# Fitting a two-helix binder to a charged and greasy face of an adenylate cyclase

The surface covered here mixes two characters. Strands present oily side chains beside positively charged arginines, and a neighboring helix adds small and greasy residues along with a lysine. It belongs to an adenylate cyclase, an enzyme that makes cyclic AMP from ATP, from a Verrucomicrobiota bacterium; the sequence used may be a single domain. The binder is a minibinder whose two helices lie across this face.

Every structure and every outcome below was computed, and none has been tested in the laboratory.

Target sequence: MSSVGAQKNGRVPSHREIERKFLIKRLPDKLHRWRHYPIAQGYLAIEPAGRQVRLRKQGNTASLTFKTGRAGAREEREIKLTAKQFAALWPATAGRRLRKMRYEIPWKDLLIEIDIYRGKLSGLVVAEVEFPNRVTCREFEPPPWFGREVTGEKHYSNVRLATE

Starting binder sequence: EEEDDDDEEELEEDIRLLRRVLKPLRKIYRKEESSPDPEDPEEKESFIEAIESLIKAIEDYIKKLAKQ

Predicted structure:
């Protein structure tokens, strides 16, 4: 059965995502052979109720994302940036940054994203899986190399990882 | 009554958030614009244009929010 795992890669931003997040017990062999790219991410503003302005470079593309509105009606607006625009804004994220390498592993008809964090977060490896519906999410059986599920644990949100 | 007051407060917070990005961009713009005798005038102009474009994009987004 063919996978639809490419849908998350920027075609249409999901307003409501169904995802699960796991620590990784043991990295799979030959991880470098899968699609991967560096991510540098920093925050220009972090406010209550999830309001934020995020600066992100993913491989060769950069963007500025505004998360606005209120809980239950959150909106995202993304502005693509040139390298010069990214470099101009990046210093303003000091103290609120993270760097990671993201690997994309197809798994059945899903896509597992493995993030290997760098710098002060070295040693942290997290898998994220996005699901098309709640049934698929509930029925997902993690591979044996997944560790503890940390879905919804605020300590593992990117905002908290970048600021603590 | 209606909940128009909550919508206006949320909009003001959204616009305030966007303006916090404009502050460093405008500071960078003024510093670069006022720098004398650039080593590479074409690079200076290209950089200024990139910053201006981003400022305008954010200002346009603020205008769109204010119309809602």
């Amino acid at each position: 059965m063919s996978s639809v795992g490419a849908q998350k890669n920027g075609r249409v931003p999901s307003h409501r995502e169904i995802e699960r997040k796991f620590l990784i017990k043991r990295l799979p062999d030959k991880l470098h052979r899968w699609r991967h790219y560096p991510i540098a991410q920093g925050y220009l503003a972090i406010e209550p109720a999830g309001r934020q302005v995020r600066l992100r470079k993913q491989g060769n593309t950069a963007s500025l994302t505004f998360k606005t509105g209120r809980a239950g009606a959150r909106e995202e607006r993304e502005i693509k940036l040139t390298a010069k625009q990214f470099a101009a804004l990046w210093p303003a994220t000091a103290g609120r940054r993270l760097r990671k390498m993201r690997y994309e592993i197809p798994w059945k008809d899903l896509l597992i994203e493995i993030d290997i964090y760098r710098g002060k977060l070295s040693g942290l490896v997290v898998a994220e899986v996005e699901f098309p519906n709640r049934v698929t999410c509930r029925e997902f059986e993690p591979p044996p190399w997944f560790g503890r599920e940390v879905t919804g644990e605020k300590h593992y949100s990117n905002v908290r990882l970048a600021t603590e | 009554e209606e909940e128009d007051d909550d919508d206006e407060e949320e909009l003001e917070e959204d616009i305030r958030l966007l303006r916090r990005v404009l502050k460093p961009l405008r500071k960078i713009y003024r510093k670069e614009e006022s720098s004398p005798d650039p080593e590479d005038p074409e690079e200076k102009e290209s950089f200024i244009e990139a910053i201006e474009s981003l400022i305008k994009a954010i200002e346009d987004y603020i205008k769109k929010l204010a119309k809602q």

In the starting model, helix 1 of the binder set its acids E10, E13 and D14 near the target's R51 and R70, while its R20 paired with the target's E47. Further along, L17, L18 and V21 covered the strand residues L44, V53 and F66. L25 and I28 reached the target's helix at L89 and A88. From helix 2, F47 and L54 covered that same helix, E43 paired with K84, and Y61 lay against F66 and R77. Each trial below changed the best design so far, called the reference.

## Trial 1: K64L

This swap replaced a lysine near the end of the binder's helix 2 with leucine. The prediction showed no real change, so the reference stayed as it was. K64 had sat close to the target's R77, positive beside positive. L64 removed that clash of charge but made only marginal contact with R77. A likely reason for the flat result is that an uncharged, oily side chain ends the repulsion without offering the arginine an attraction.

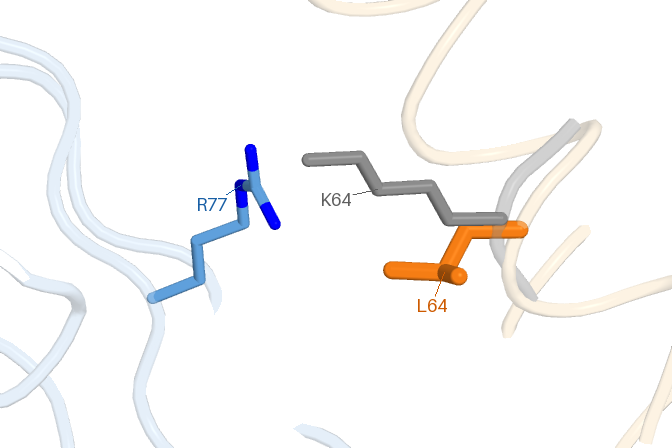
Close-up of K64L, with the old side chain in gray, the new one in orange and the target's R77 in blue. These views use one predicted model apiece and draw its polar contacts as dashes; the discussion ignores those that don't recur across predictions.

## Trial 2: I58V + K64E

Two swaps were made in helix 2: I58, in its middle, became valine, and K64 became glutamate. Together they brought a predicted gain, and the pair became the new reference. E64 formed a salt bridge with the target's R77, where the lysine had faced a like charge. V58, being smaller, kept only light contact with F66 and I79. Opposite charges at position 64 probably helped, but the trial cannot separate that effect from the valine's.

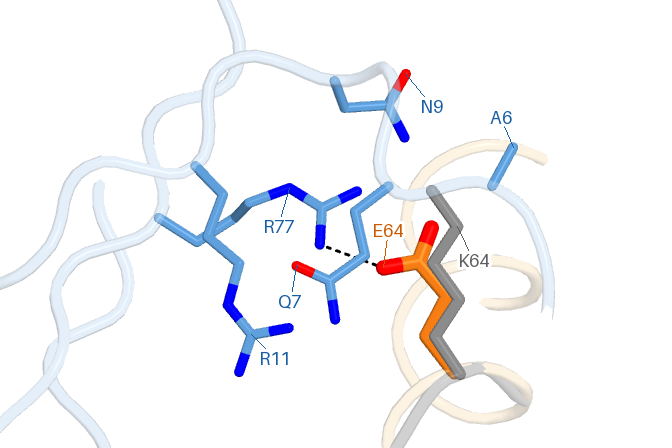
Close-up of K64E, with the old binder laid onto the new pose and the target's R77 and R11 among the residues drawn.

## Trial 3: P24K

Here a proline in the later part of helix 1 gave way to lysine. The design came out ahead of the reference in the prediction and replaced it. The contacts do not say why. P24 had only brushed the target's A92, and K24 did little more, grazing L44 and A92. Meanwhile L17 lost its contact with R51 and Q52, and R20 its contact with A45.

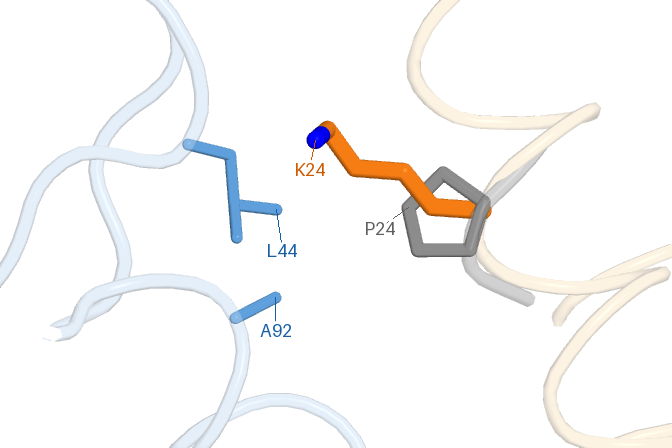
Close-up of P24K beside the target's L44 and A92.

## Trial 4: A57Q + K67A

In helix 2, A57 became glutamine, and K67, next to the binder's last residue, became alanine. The modelled interaction got stronger, and both swaps were carried forward. Q57 lay firmly against the target's I79, which A57 had only grazed; the longer side chain plausibly explains that extra reach. Position 67 had no lasting contact with the target before or after. Since the swaps came together, the gain cannot be assigned to either.

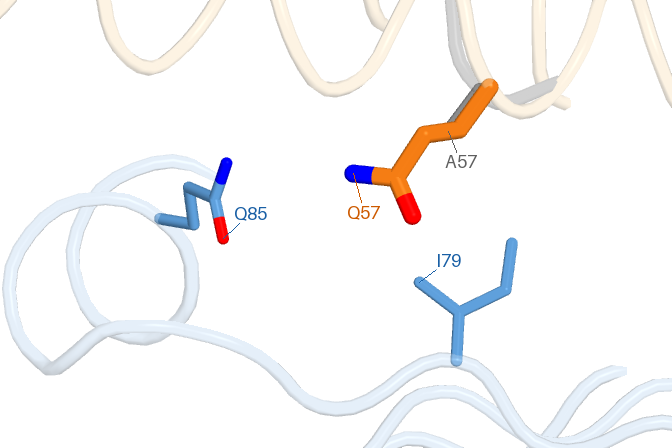
Close-up of A57Q, with the target's I79 and Q85 drawn.

## Trial 5: E2K + A50V

E2, at the start of helix 1, became lysine, and A50, in helix 2, became valine. This design was much less likely to bind, by the model, and the reference was kept. Position 2 touched nothing on the target in either version. At position 50, the backbone hydrogen bond to the target's Q85 disappeared, and V50 merely rested against that residue. L25 also lost its contact with L89, although E13 and L17 picked up contacts with R51. Valine's extra bulk may have been unwelcome at 50, but E2K remains a possible contributor.

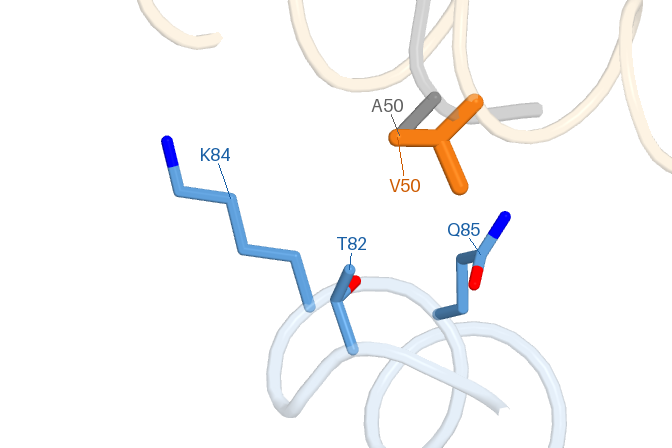
Close-up of A50V, with the target's T82, K84 and Q85 drawn.

## Trial 6: E10D

One acid replaced another early in helix 1. In silico the two versions were level, and the reference did not move. E10 had held R51 through a backbone hydrogen bond and lain against R70. D10 kept both contacts and added salt bridges to R51 and R70. The negative charge was the same in both, which may be why the prediction hardly noticed, even though the contacts looked richer.

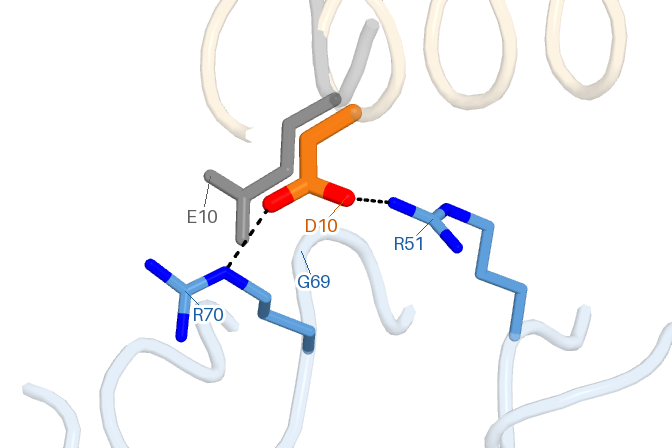
Close-up of E10D, with the target's R51, G69 and R70 drawn.

## Trial 7: L17Y

This swap put tyrosine in place of leucine midway along helix 1. It underperformed the reference in silico and was dropped. Locally the contacts grew: L17 had covered E47 and V53, while Y17 also reached R51 and Q52, and its side chain hydrogen-bonded to the backbone of Q52 and K67. Elsewhere, V21 lost F66, L25 lost L89 and I28 lost A88. A plausible reading is that the larger side chain won its own contacts at the expense of its oily neighbors.

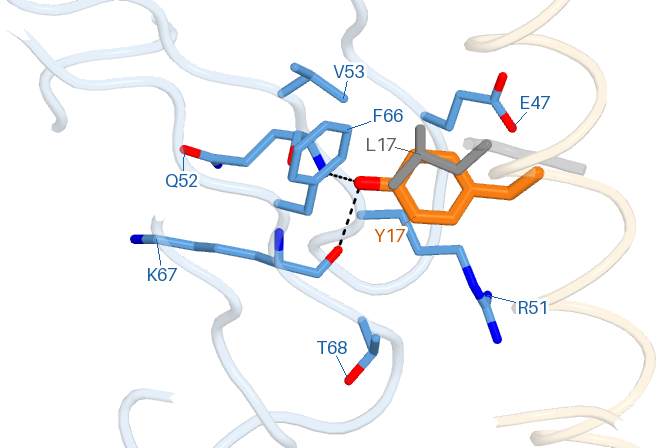
Close-up of L17Y, with the target's E47, R51, Q52, V53, F66, K67 and T68 drawn.

## Trial 8: A50I + V58L

Two helix 2 residues were enlarged: A50 to isoleucine and V58 to leucine. The outcome was a large predicted loss, and the reference stayed. The model did not settle on a trustworthy placement of this binder, so there are no new contacts to compare. In the reference, A50 gave a backbone hydrogen bond to the target's Q85, and V58 lightly touched F66 and I79. Added bulk is a reasonable suspect, though which swap did the harm is unknown.

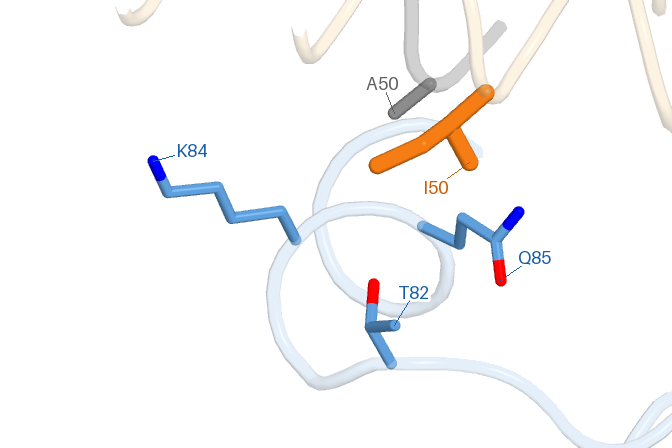
Close-up of A50I, with the target's T82, K84 and Q85 drawn.

## Trial 9: L25W

Tryptophan replaced leucine in the later part of helix 1. The modelled interaction became far weaker, so L25 was retained. W25 still covered the target's L89 and added L64, and V58 gained contact with F66. Against that, I28 lost its hold on A88. The large aromatic ring was probably too big for this spot, since its extra contact did not pay for whatever it disturbed.

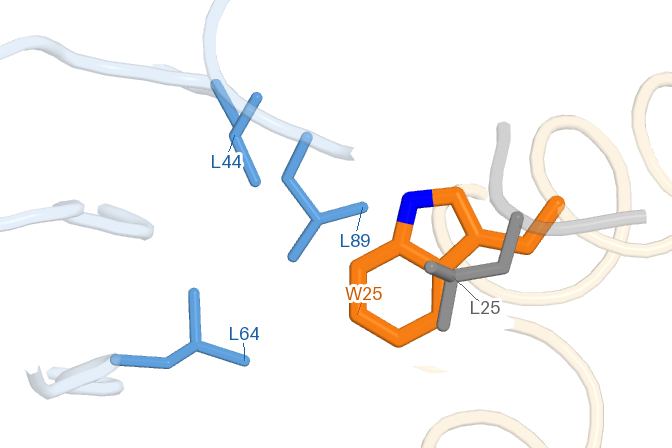
Close-up of L25W, with the target's L44, L64 and L89 drawn.

## Trial 10: K24A + Q68D

K24 in helix 1 was cut back to alanine, and Q68, the binder's final residue, became aspartate. The pair fell far behind the reference in the prediction and went no further. K24 had lightly touched the target's L44 and A92, and Q68 its R11; both contacts vanished. They were slight to begin with, and E10 even gained a salt bridge with R70, so the contacts do not explain so large a drop. Nor can the two swaps be told apart.

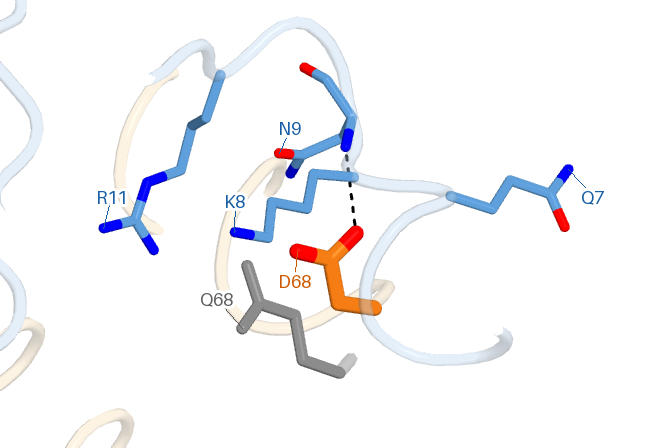
Close-up of Q68D, with the target's Q7, K8, N9 and R11 drawn.

## Trial 11: V21F

A valine in the middle of helix 1 became phenylalanine. The prediction gave no meaningful difference, and the reference was unchanged. V21 had covered the target's V53 and F66; F21 spread further, to L44, L64 and L89 as well. L25, however, lost its own contact with L89. The broader aromatic side chain may simply have taken over ground that a neighbor already held.

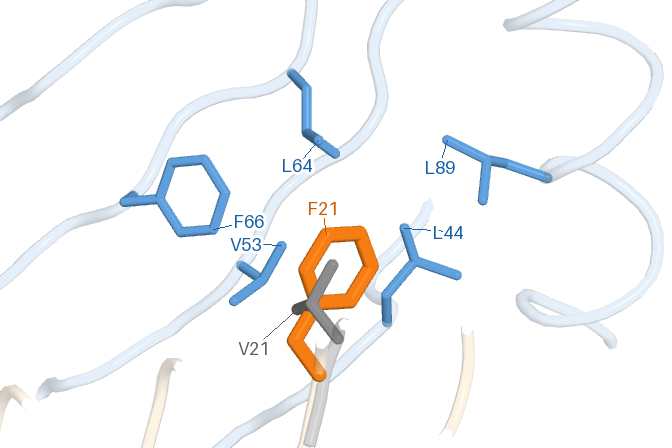
Close-up of V21F, with the target's L44, V53, L64, F66 and L89 drawn.

## Trial 12: I28V

Near the end of helix 1, isoleucine was trimmed to valine. This too was a tie in the prediction, and I28 was kept. I28 had rested on the target's A88, whereas V28 only skimmed it. Both side chains are oily and differ little in size, which may be why the weaker contact cost nothing noticeable.

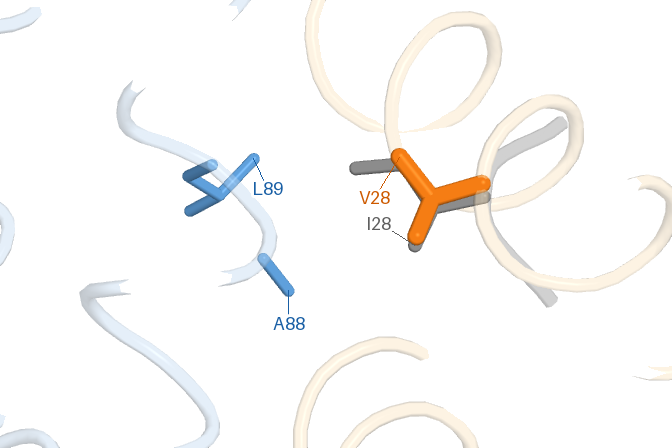
Close-up of I28V, with the target's A88 and L89 drawn.

## Trial 13: D14N

An aspartate in helix 1 became asparagine, similar in size but without the charge. A large predicted loss followed, and D14 stayed. N14 kept its contact with T68 and its side chain's hydrogen bond to the backbone of G69. With the target's R51, though, the salt bridge was reduced to a hydrogen bond, and E10 lost its backbone hydrogen bond to the same arginine. The missing negative charge is the likeliest cause, because this was the only swap.

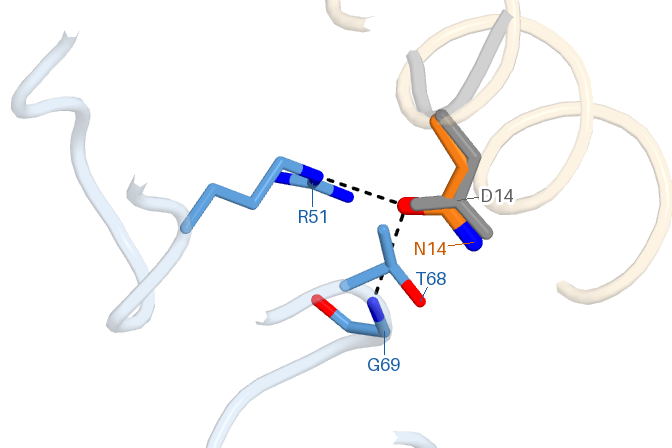
Close-up of D14N, with the target's R51, T68 and G69 drawn.

## Trial 14: L18V

This swap shortened a leucine in helix 1 to valine. It outperformed the reference in silico by a wide margin and took its place. Yet the contacts barely moved: V18 covered the target's F66 just as L18 had, and the only other change was A50 coming to rest against K84. Valine's smaller size may suit the spot better, but the contacts do not account for a gain this large.

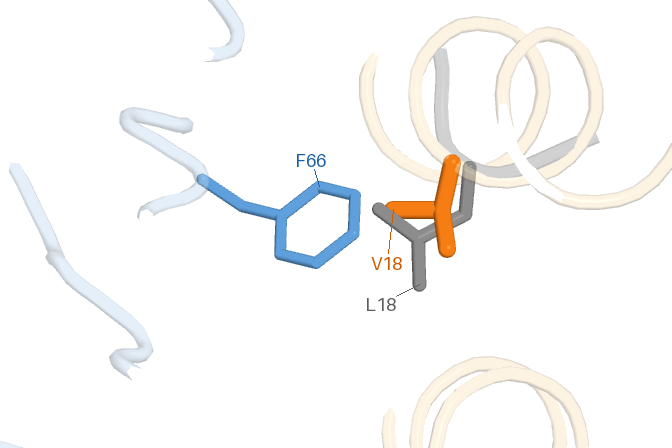
Close-up of L18V beside the target's F66.

## Trial 15: V21I + L54F

V21 in helix 1 became isoleucine, and L54 in helix 2 became phenylalanine. The design was less likely to bind, by the model, and was set aside. I21 touched the same target residues as V21: L44, V53 and F66. F54 kept L81 and Q85 and added L64, I79 and L89. A50 lost its contact with K84, while S46 gained a hydrogen bond to that lysine. The larger ring at 54 may have crowded the interface, but the pairing leaves this open.

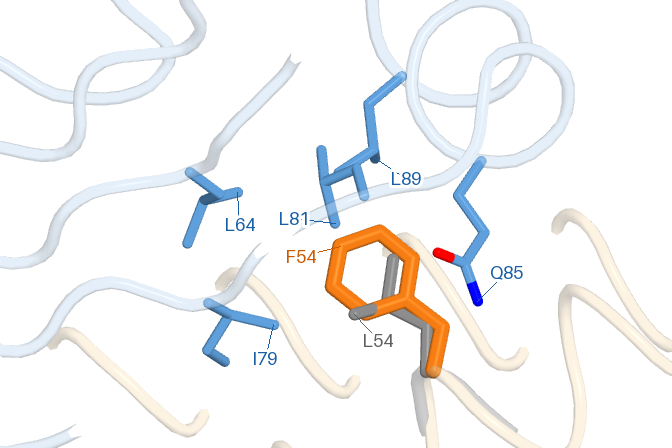
Close-up of L54F, with the target's L64, I79, L81, Q85 and L89 drawn.

## Trial 16: L17A + S53L

L17 in helix 1 shrank to alanine, while S53 in helix 2 grew to leucine. The result was a predicted loss, and the reference stood. A17 gave up the target's E47 and V53 and rested on R51 instead. L53 only grazed Q85, as S53 had. E13 and A50 also lost contacts, with R51 and K84 respectively. Alanine probably offers too little oily surface at 17, though S53L may share the blame.

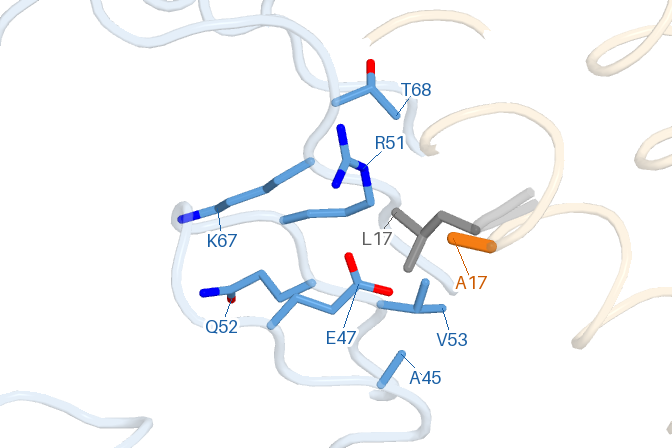
Close-up of L17A, with the target's A45, E47, R51, Q52, V53, K67 and T68 drawn.

## The final design

The overall best was the design from the L18V trial. It carries P24K, L18V, A57Q, I58V, K64E and K67A, and its predicted gain over the starting design was large.

Final binder sequence: EEEDDDDEEELEEDIRLVRRVLKKLRKIYRKEESSPDPEDPEEKESFIEAIESLIKQVEDYIKELAAQ

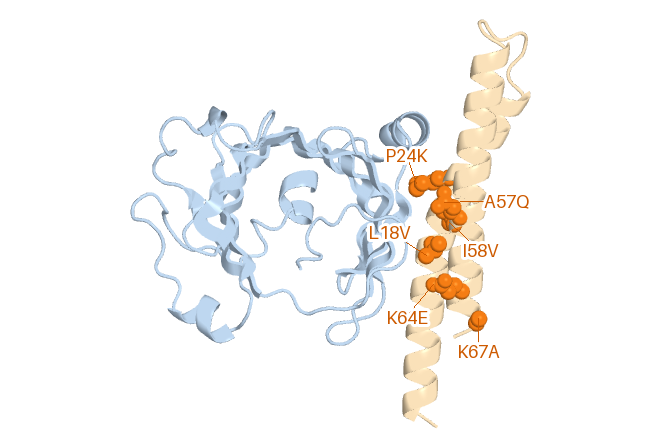
The whole final complex, with the target in pale blue, the binder in pale orange and the side chains that differ from the start shown as orange spheres.

## What this target wants from a binder

The predictions favor negative charge facing the target's arginines. Position 14 is the clearest case: aspartate was strongly preferred to asparagine opposite R51. At position 10, either acid served equally well. Glutamate at 64 can pair with R77 and belonged to a winning pair, whereas leucine there only matched lysine. E13 with R51, E43 with K84, and R16 and R20 with E47 complete the modelled charge pairing, although none of these was swapped.

Between the charges, the predictions favor oily side chains of modest size. Leucine looked best at 17, where tyrosine lost and alanine lost in a pair. Valine beat leucine at 18, and leucine beat tryptophan at 25. Positions 21 and 28 were more forgiving: phenylalanine matched valine at the first, and valine matched isoleucine at the second. At 54, leucine remains the safer choice, since phenylalanine was tried only in a losing pair.

Position 50 seems to want to stay small. Valine and isoleucine both appeared in designs that fell far behind, though never alone. Lysine was favored over proline at 24, for reasons the contacts do not reveal.

The main things to avoid are losing the charge at 14, placing positive charge beside R77, and forcing large rings into the oily stretch of helix 1 at 17 or 25. Extra contacts were also a poor guide by themselves: Y17 and W25 both gained some, and both were predicted to bind less well.